Researcher: The target is a bacterial DUF2288 domain-containing protein: MQDIKDKLAEDIADIEWKDLIPHSQRDAIIVVTPHLDLLDVGVAIASDNTQSVQHWISESLIYKPSAQQLSNWNAQPDTKFSTLIVQPFVLVAQSD

The starting nanobody, numbered sequentially along its chain, is: QVQLVESGGGVVQPGRSLRLSCAASGFTIRHYDVGWYRQAPGKQRELVASIDSSGITTNYADSVKGRFTISRDNSKNTMYLQMNSLKPEDTAVYYCATRVLFGRYSLEYWGQGTQVTVSS

Structure prediction before any mutation:
């Protein structure tokens, strides 16, 4: 856990939406709410902690972007996200 | 406990209207596509209507287009099916469902169903 967490923490990067568009086109984007730590979600996915991940989905703490969110971000492609790739998913949290 | 509970079914004459409601508890529908399905006796369950998480994209079975309208109220964690100009062919058990497509983490929830009977 700690080794995985340390390695994933090095992979967090600030990315503009325009560079995330290819990932949205393959339906890989997962939005993480500000109340949840991006790294904790990444560790749970990398560790296949299915119960935690499904709990967060059911509570709307992580979710797929809505069509409206995607439209808004496509219209403002400089929008910045903290981003962590844990294949096949790309986790994003809006940096504002 | 996750529950989807349908209400609003009943027996009506052809040409009348009904409004179905589906209330969710233990689960928040805000970010997910939701839908209404129906199953008539001796037939397979079919999709009637679906609406995406934003409320913008809707899909309808050809047999109900122009007569049925799906809607959602995320603040009440509830979705609706307005059924106008009902026909005997609409007689079925109606189910609400949500399917959250999340790769291997996908979730699917179904209600218990509400009977709609359209008879002269």
């Amino acid at each position: 856990m700690q080794d995985i967490k340390d390695k994933l923490a090095e992979d967090i990067a600030d990315i503009e939406w325009k560079d995330l568009i290819p990932h949205s086109q393959r339906d890989a984007i997962i939005v993480v709410t500000p109340h949840l730590d991006l790294l904790d979600v990444g560790v749970a996915i990398a560790s296949d902690n299915t119960q935690s991940v499904q709990h967060w989905i059911s509570e709307s703490l992580i979710y797929k972007p809505s069509a409206q969110q995607l439209s808004n971000w496509n219209a403002q492609p400089d929008t910045k996200f903290s981003t962590l790739i844990v294949q096949p998913f790309v986790l994003v949290a809006q940096s504002d | 406990q996750v529950q989807l509970v349908e209400s609003g079914g009943g027996v009506v004459q052809p040409g009348r209207s009904l409004r179905l409601s589906c209330a969710a508890s233990g689960f928040t529908i805000r970010h997910y596509d939701v839908g209404w399905y129906r199953q008539a006796p001796g037939k397979q369950r079919e999709l009637v209507a679906s609406i995406d998480s934003s409320g913008i994209t809707t899909n309808y079975a050809d047999s109900v287009k122009g007569r049925f309208t799906i809607s959602r109220d995320n603040s009440k964690n509830t979705m609706y099916l307005q059924m106008n100009s009902l026909k005997p062919e609409d007689t079925a058990v109606y189910y609400c469902a949500t399917r959250v497509l999340f790769g291997r983490y996908s979730l699917e929830y179904w209600g218990q169903g509400t009977q709609v009977t359209v008879s002269s």

Modeller: All structures and binding outcomes here are computed predictions rather than measurements.

Researcher: What does the binder substitution Tyr32Leu do to binding?

Modeller: Nothing notable; predicted binding holds steady. In CDR1, tyrosine rests against target Ile57 and hydrogen-bonds to its backbone, whereas leucine only grazes it. Other contacts shift, and gains such as binder Val100 meeting Ile57 may compensate. The starting design remains the baseline.

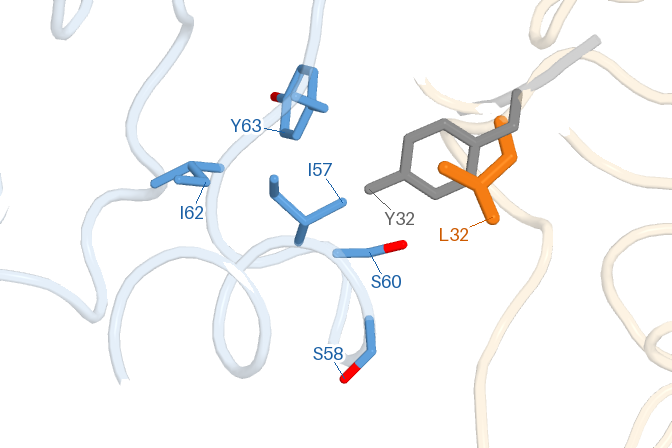
Tyr32Leu near target Ile57, Ser58 and Ile62, with the old side chain gray, the new one orange and target residues blue. Here and below, any dashes link polar atoms that lie close in one sampled model; the text follows the consensus of the predictions, so the two can differ.

Researcher: Verdict on Tyr109Lys?

Modeller: Detrimental, by prediction. This CDR3 tyrosine only brushes target Ser58, yet the lysine variant cannot be placed reliably. So faint a contact does not explain the loss.

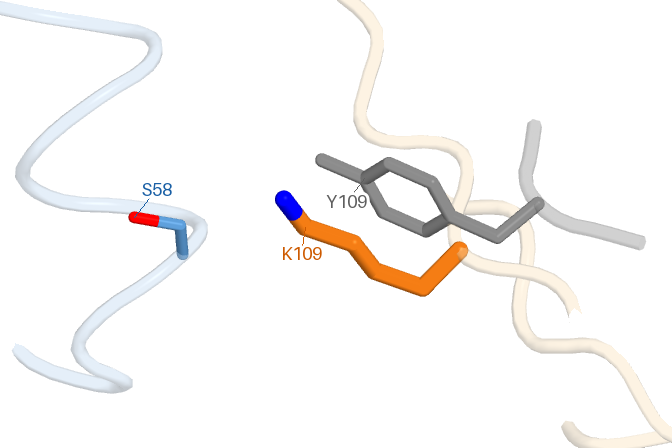
Tyr109Lys beside target Ser58.

Researcher: What is the expected affinity change for Leu101Ile?

Modeller: None to speak of. This CDR3 position hydrogen-bonds to target Lys64 through its backbone, which either residue can do. Leucine stays.

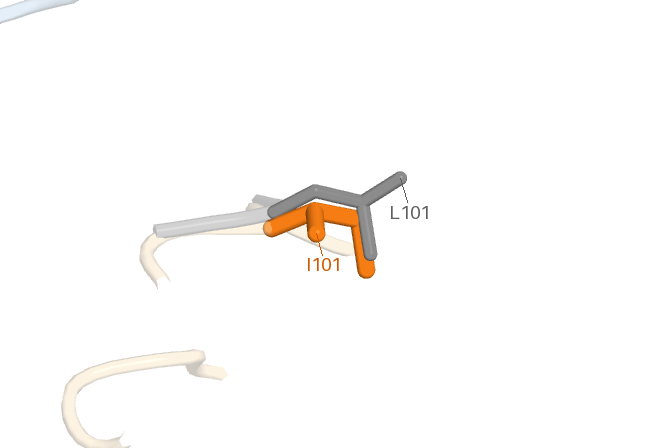
Leu101Ile, with no target residue near enough to draw.

Researcher: Does His31Ile sacrifice binding strength?

Modeller: Yes, predicted strength drops. The CDR1 histidine lies against target Ser60 and Tyr63, while the isoleucine variant has no dependable placement. A branched hydrocarbon may be a poor partner for these hydroxyl-bearing residues.

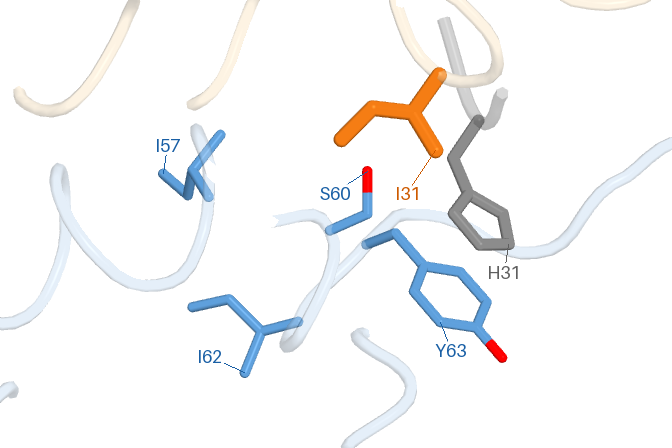
His31Ile among target Ile57, Ser60, Ile62 and Tyr63.

Researcher: Does binding survive Tyr105Ser intact?

Modeller: No, it is predicted to weaken sharply. The CDR3 tyrosine covers target Thr50, Val53 and Phe89, and its backbone hydrogen-bonds to target Gln54. With serine the binding geometry is uncertain; it is probably too small to cover this largely nonpolar patch.

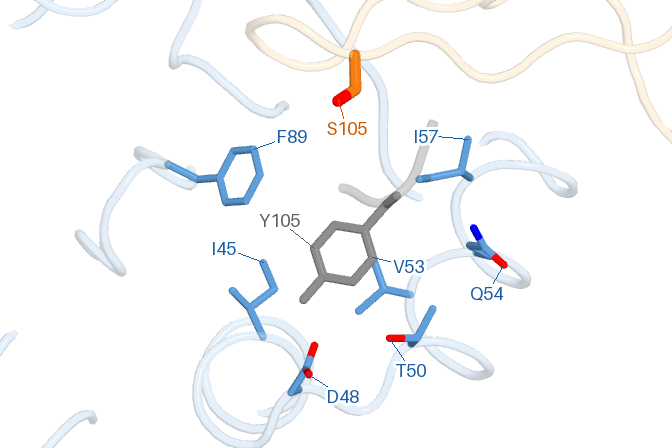
Tyr105Ser laid onto the earlier design's pose, near target Thr50, Val53 and Phe89.

Researcher: What does Arg104Ile do to binding?

Modeller: It weakens modelled binding. The CDR3 arginine forms a salt bridge with target Asp48 and a hydrogen bond to the backbone of target Ile45. Isoleucine's side chain can make neither, a likely cause, although the variant's own contacts are unresolved.

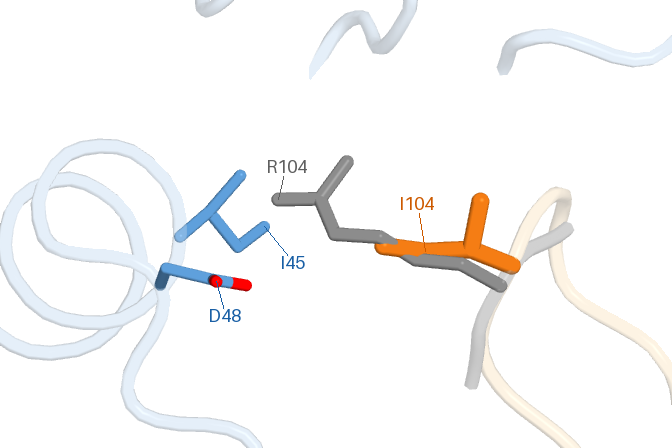
Arg104Ile beside target Ile45 and Asp48.

Researcher: Verdict on His31Met?

Modeller: Detrimental in the predictions. Histidine's fit against target Ser60 and Tyr63 gives way to an uncertain arrangement. Methionine is flexible and unbranched, so lost polarity looks a better explanation than isoleucine's branching.

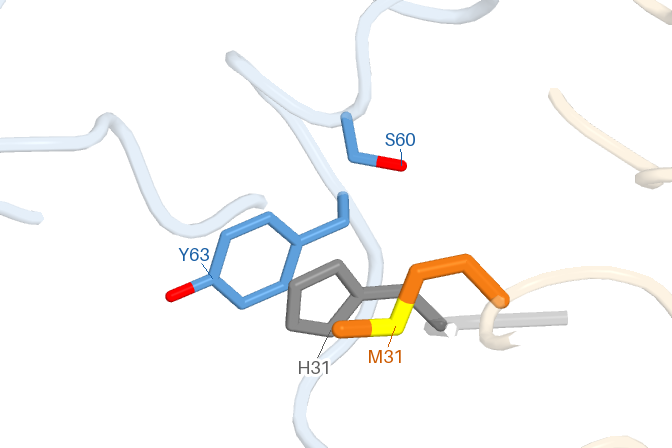
His31Met beside target Ser60 and Tyr63.

Researcher: What is the expected affinity change for Ser54Asp?

Modeller: An increase. The CDR2 serine hardly reaches target Ala67 and Gln68, whereas aspartate hydrogen-bonds to target Ser66. Binder Phe102 also gains contact with target Phe89. Either the carboxylate, a good hydrogen-bond acceptor, or the added packing could be responsible. Asp54 joins the baseline.

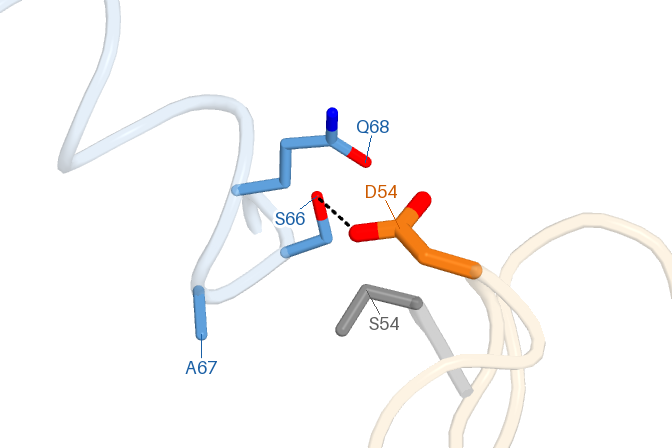
Ser54Asp near target Ser66, Ala67 and Gln68.

Researcher: Does His31Ala sacrifice binding strength?

Modeller: Yes, computed strength falls. Alanine seems too short to replace histidine against target Ser60 and Tyr63, and only skims them. Amid other shifts, binder Tyr32 loses a hydrogen bond to the backbone of target Ile62, and binder Asp54 loses its bond to target Ser66.

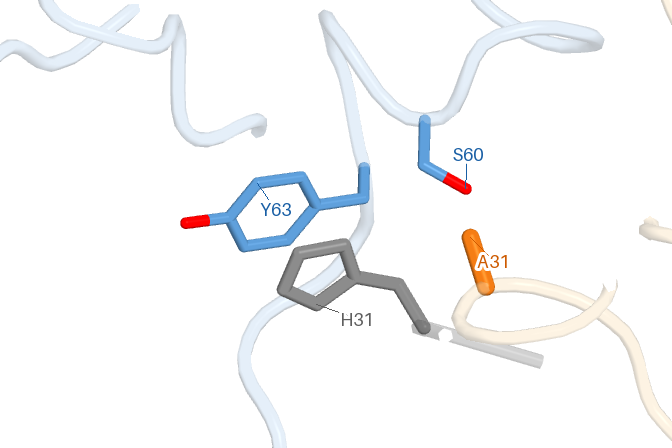
His31Ala beside target Ser60 and Tyr63.

Researcher: Does binding survive Tyr105Trp intact?

Modeller: No, predicted binding weakens greatly. In this baseline, tyrosine hydrogen-bonds to target Asp48 as well as covering the nonpolar patch. The tryptophan variant finds no convincing placement, suggesting that its double ring is too bulky for the site.

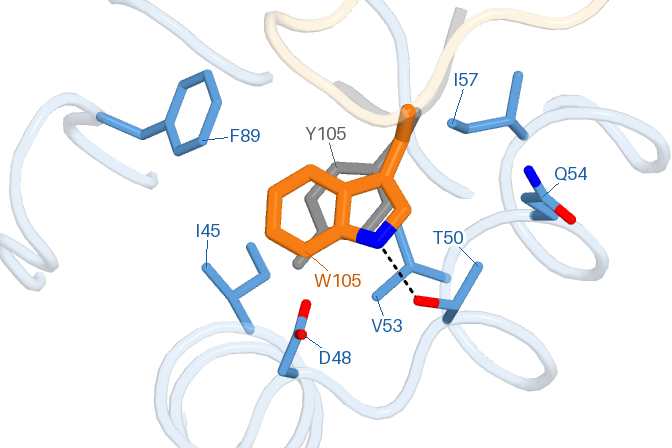
Tyr105Trp among target Asp48, Thr50, Val53 and Phe89.

Researcher: What does Tyr32Phe do to binding?

Modeller: It greatly strengthens predicted binding. Tyrosine's hydrogen bonds to the target backbone at Ile57 and Ile62 disappear, and the ring now lies against target Ser58. Binder Leu107 also reaches Ser58, and the backbone of binder Ser106 bonds to target Gln54, although binder Asp54 releases target Ser66. Removing the hydroxyl may let CDR1 and CDR3 settle more snugly. Phe32 joins Asp54 in the baseline.

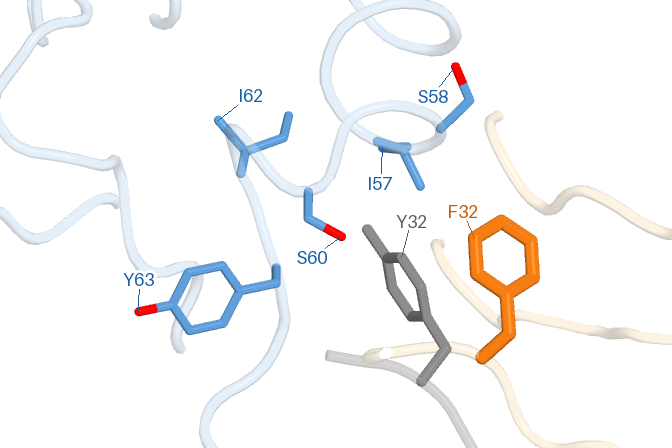
Tyr32Phe near target Ile57, Ser58 and Ile62.

Researcher: Verdict on Tyr105Lys?

Modeller: Severely detrimental, as modelled. Tyrosine sits against target Thr50, Val53, Gln54 and Phe89, while lysine leaves the complex poorly defined. A flexible, charged chain probably cannot replace that flat ring, even with the target's acidic Asp48 nearby.

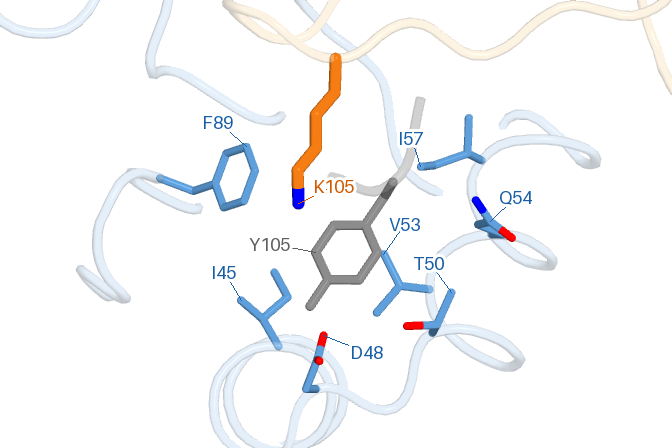
Tyr105Lys laid onto the earlier design's pose, near target Asp48, Val53 and Phe89.

Researcher: What is the expected affinity change for Tyr105Phe?

Modeller: Essentially none. Phenylalanine gives up the hydrogen bond to target Asp48 but still covers target Thr50, Val53 and Phe89, and reaches Ile45 too. The ring's size and shape appear to matter more than the hydroxyl. The baseline keeps tyrosine.

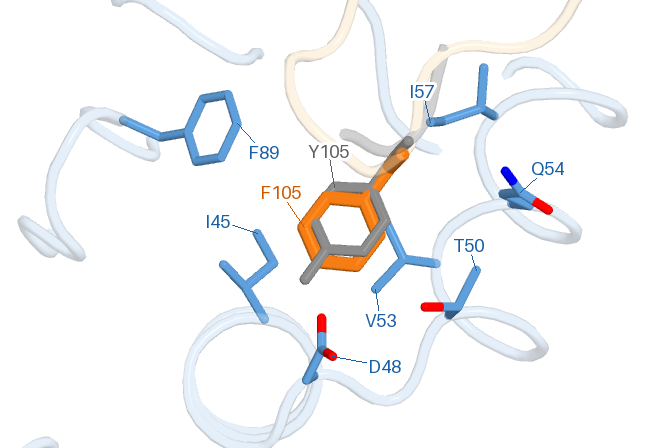
Tyr105Phe among target Ile45, Asp48, Thr50, Val53 and Phe89.

Researcher: Does Tyr109Gln sacrifice binding strength?

Modeller: Yes, expected strength declines. Tyrosine's glancing contact with target Ser58 gives way to no consistent contact at all. As in the Tyr109Lys round, the contacts offer little explanation.

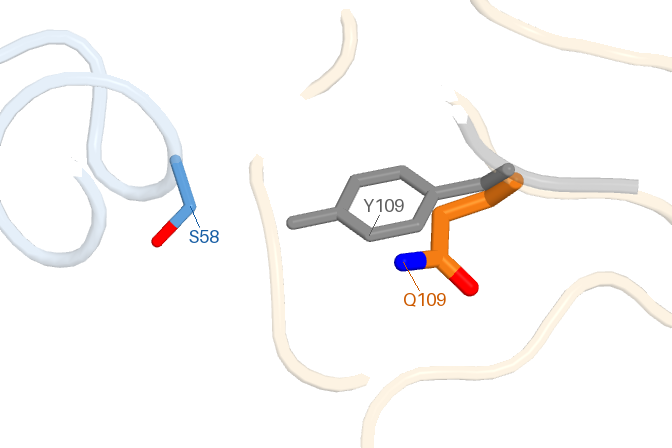
Tyr109Gln beside target Ser58.

Researcher: Does binding survive His31Asn intact?

Modeller: Yes, it is predicted to stay intact. Asparagine hydrogen-bonds to target Ser60 and preserves the packing against target Tyr63. Set beside isoleucine, methionine and alanine, this suggests the site prefers a polar group with enough reach. Histidine stays.

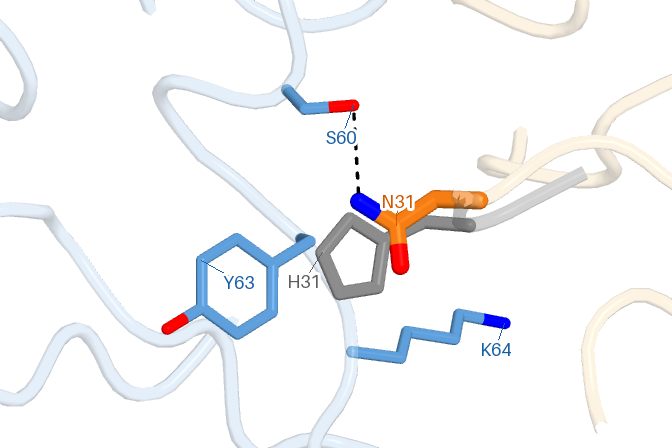
His31Asn near target Ser60, Tyr63 and Lys64.

Researcher: What does Phe32Gly do to binding?

Modeller: It weakens computed binding drastically. The ring against target Ser58 is gone, and no trustworthy arrangement emerges. Glycine may both leave a gap and loosen CDR1, whereas leucine earlier offered enough bulk to match tyrosine.

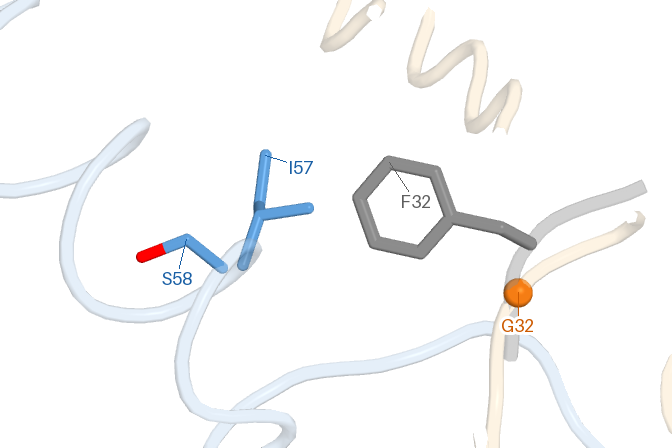
Phe32Gly beside target Ile57 and Ser58.

Researcher: Verdict on Asp54Glu?

Modeller: Neutral, by prediction. Aspartate now only grazes target Ala67. The longer glutamate lies against target Ser66 and Ala67 and hydrogen-bonds to the latter's backbone, but the cost of ordering a more flexible chain may offset this. Aspartate stays.

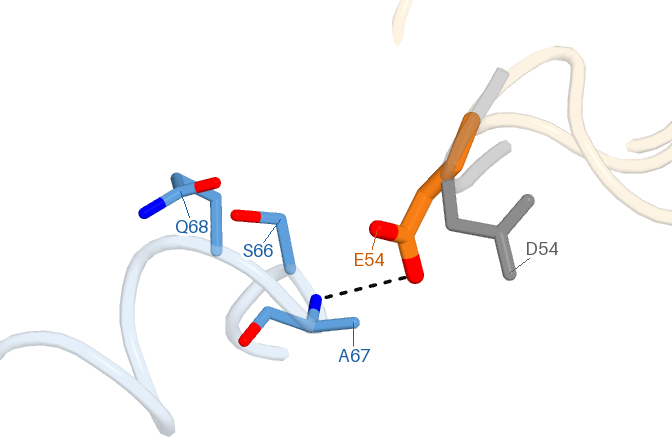
Asp54Glu near target Ser66, Ala67 and Gln68.

Researcher: What is the expected affinity change for Gly26Arg?

Modeller: Nothing appreciable. Either residue at this CDR1 position makes only marginal contact with target Glu59. Despite the opposite charges, no salt bridge appears, and the baseline keeps glycine.

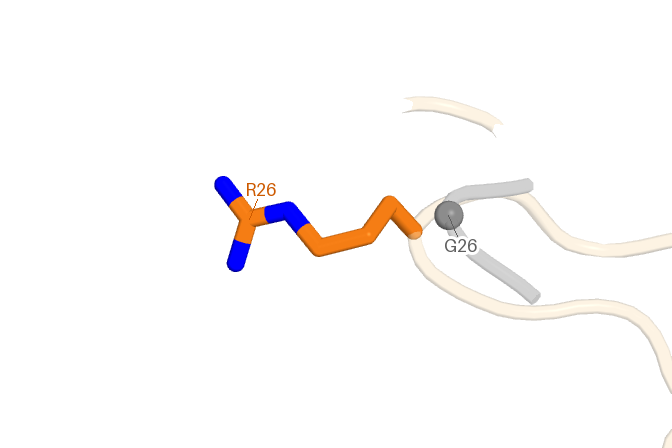
Gly26Arg, with no target residue near enough to draw.

Researcher: Does Phe102Trp sacrifice binding strength?

Modeller: Yes, modelled strength drops. The CDR3 phenylalanine nestles among target Ile30, Ile57, Ile62, Tyr63 and Phe89. Tryptophan trades Phe89 for target Lys64, and binder Tyr105 loses its packing against target Gln54. Binder Asp54 regains its bond to target Ser66, but the larger ring seems to fit the hydrophobic cluster less well.

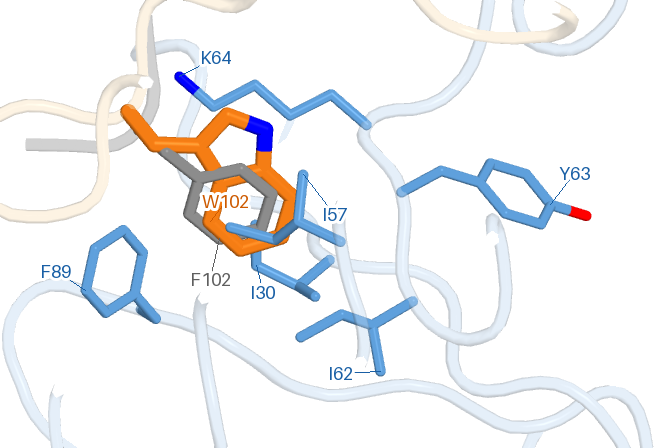
Phe102Trp among target Ile30, Ile57, Ile62, Tyr63, Lys64 and Phe89.

Researcher: Which design ranks highest overall?

Modeller: The one carrying Ser54Asp and Tyr32Phe. It is predicted to bind far better than the start, with moderate confidence in its modelled interface: QVQLVESGGGVVQPGRSLRLSCAASGFTIRHFDVGWYRQAPGKQRELVASIDSDGITTNYADSVKGRFTISRDNSKNTMYLQMNSLKPEDTAVYYCATRVLFGRYSLEYWGQGTQVTVSS

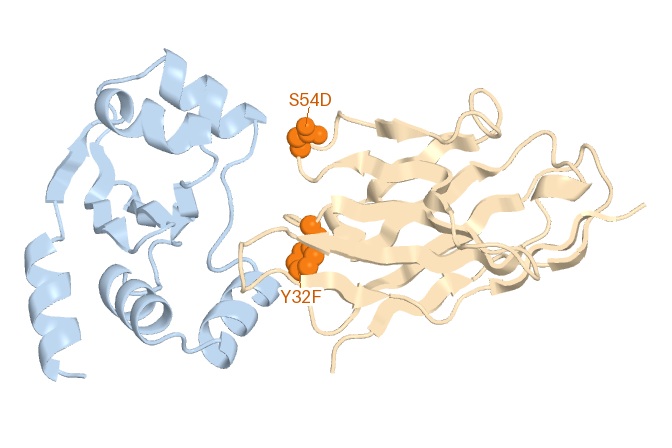
The whole final complex, with the target pale blue, the binder pale orange and the changed side chains, Asp54 and Phe32, as orange spheres.

Researcher: What does this target want from a binder?

Modeller: The predictions favor single aromatic rings in CDR3: phenylalanine at 102 against the target's cluster around Ile30, Ile57 and Phe89, and tyrosine or phenylalanine at 105 over target Thr50 and Val53. Binder Arg104 pairs with target Asp48, binder Leu107 lies along the target helix, and the CDR3 backbone bonds to target Gln54 and Lys64.

In CDR1, they favor phenylalanine at 32, joining binder Phe27 and Thr28 around target Ser58, and a polar histidine or asparagine at 31. In CDR2, aspartate outranks serine at 54, and glutamate does about as well as aspartate.

They disfavor tryptophan at binder position 102; serine, lysine or tryptophan at 105; glycine at 32; and the nonpolar replacements tried at 31 and 104. They also favor keeping binder Tyr109, even though it scarcely meets the target.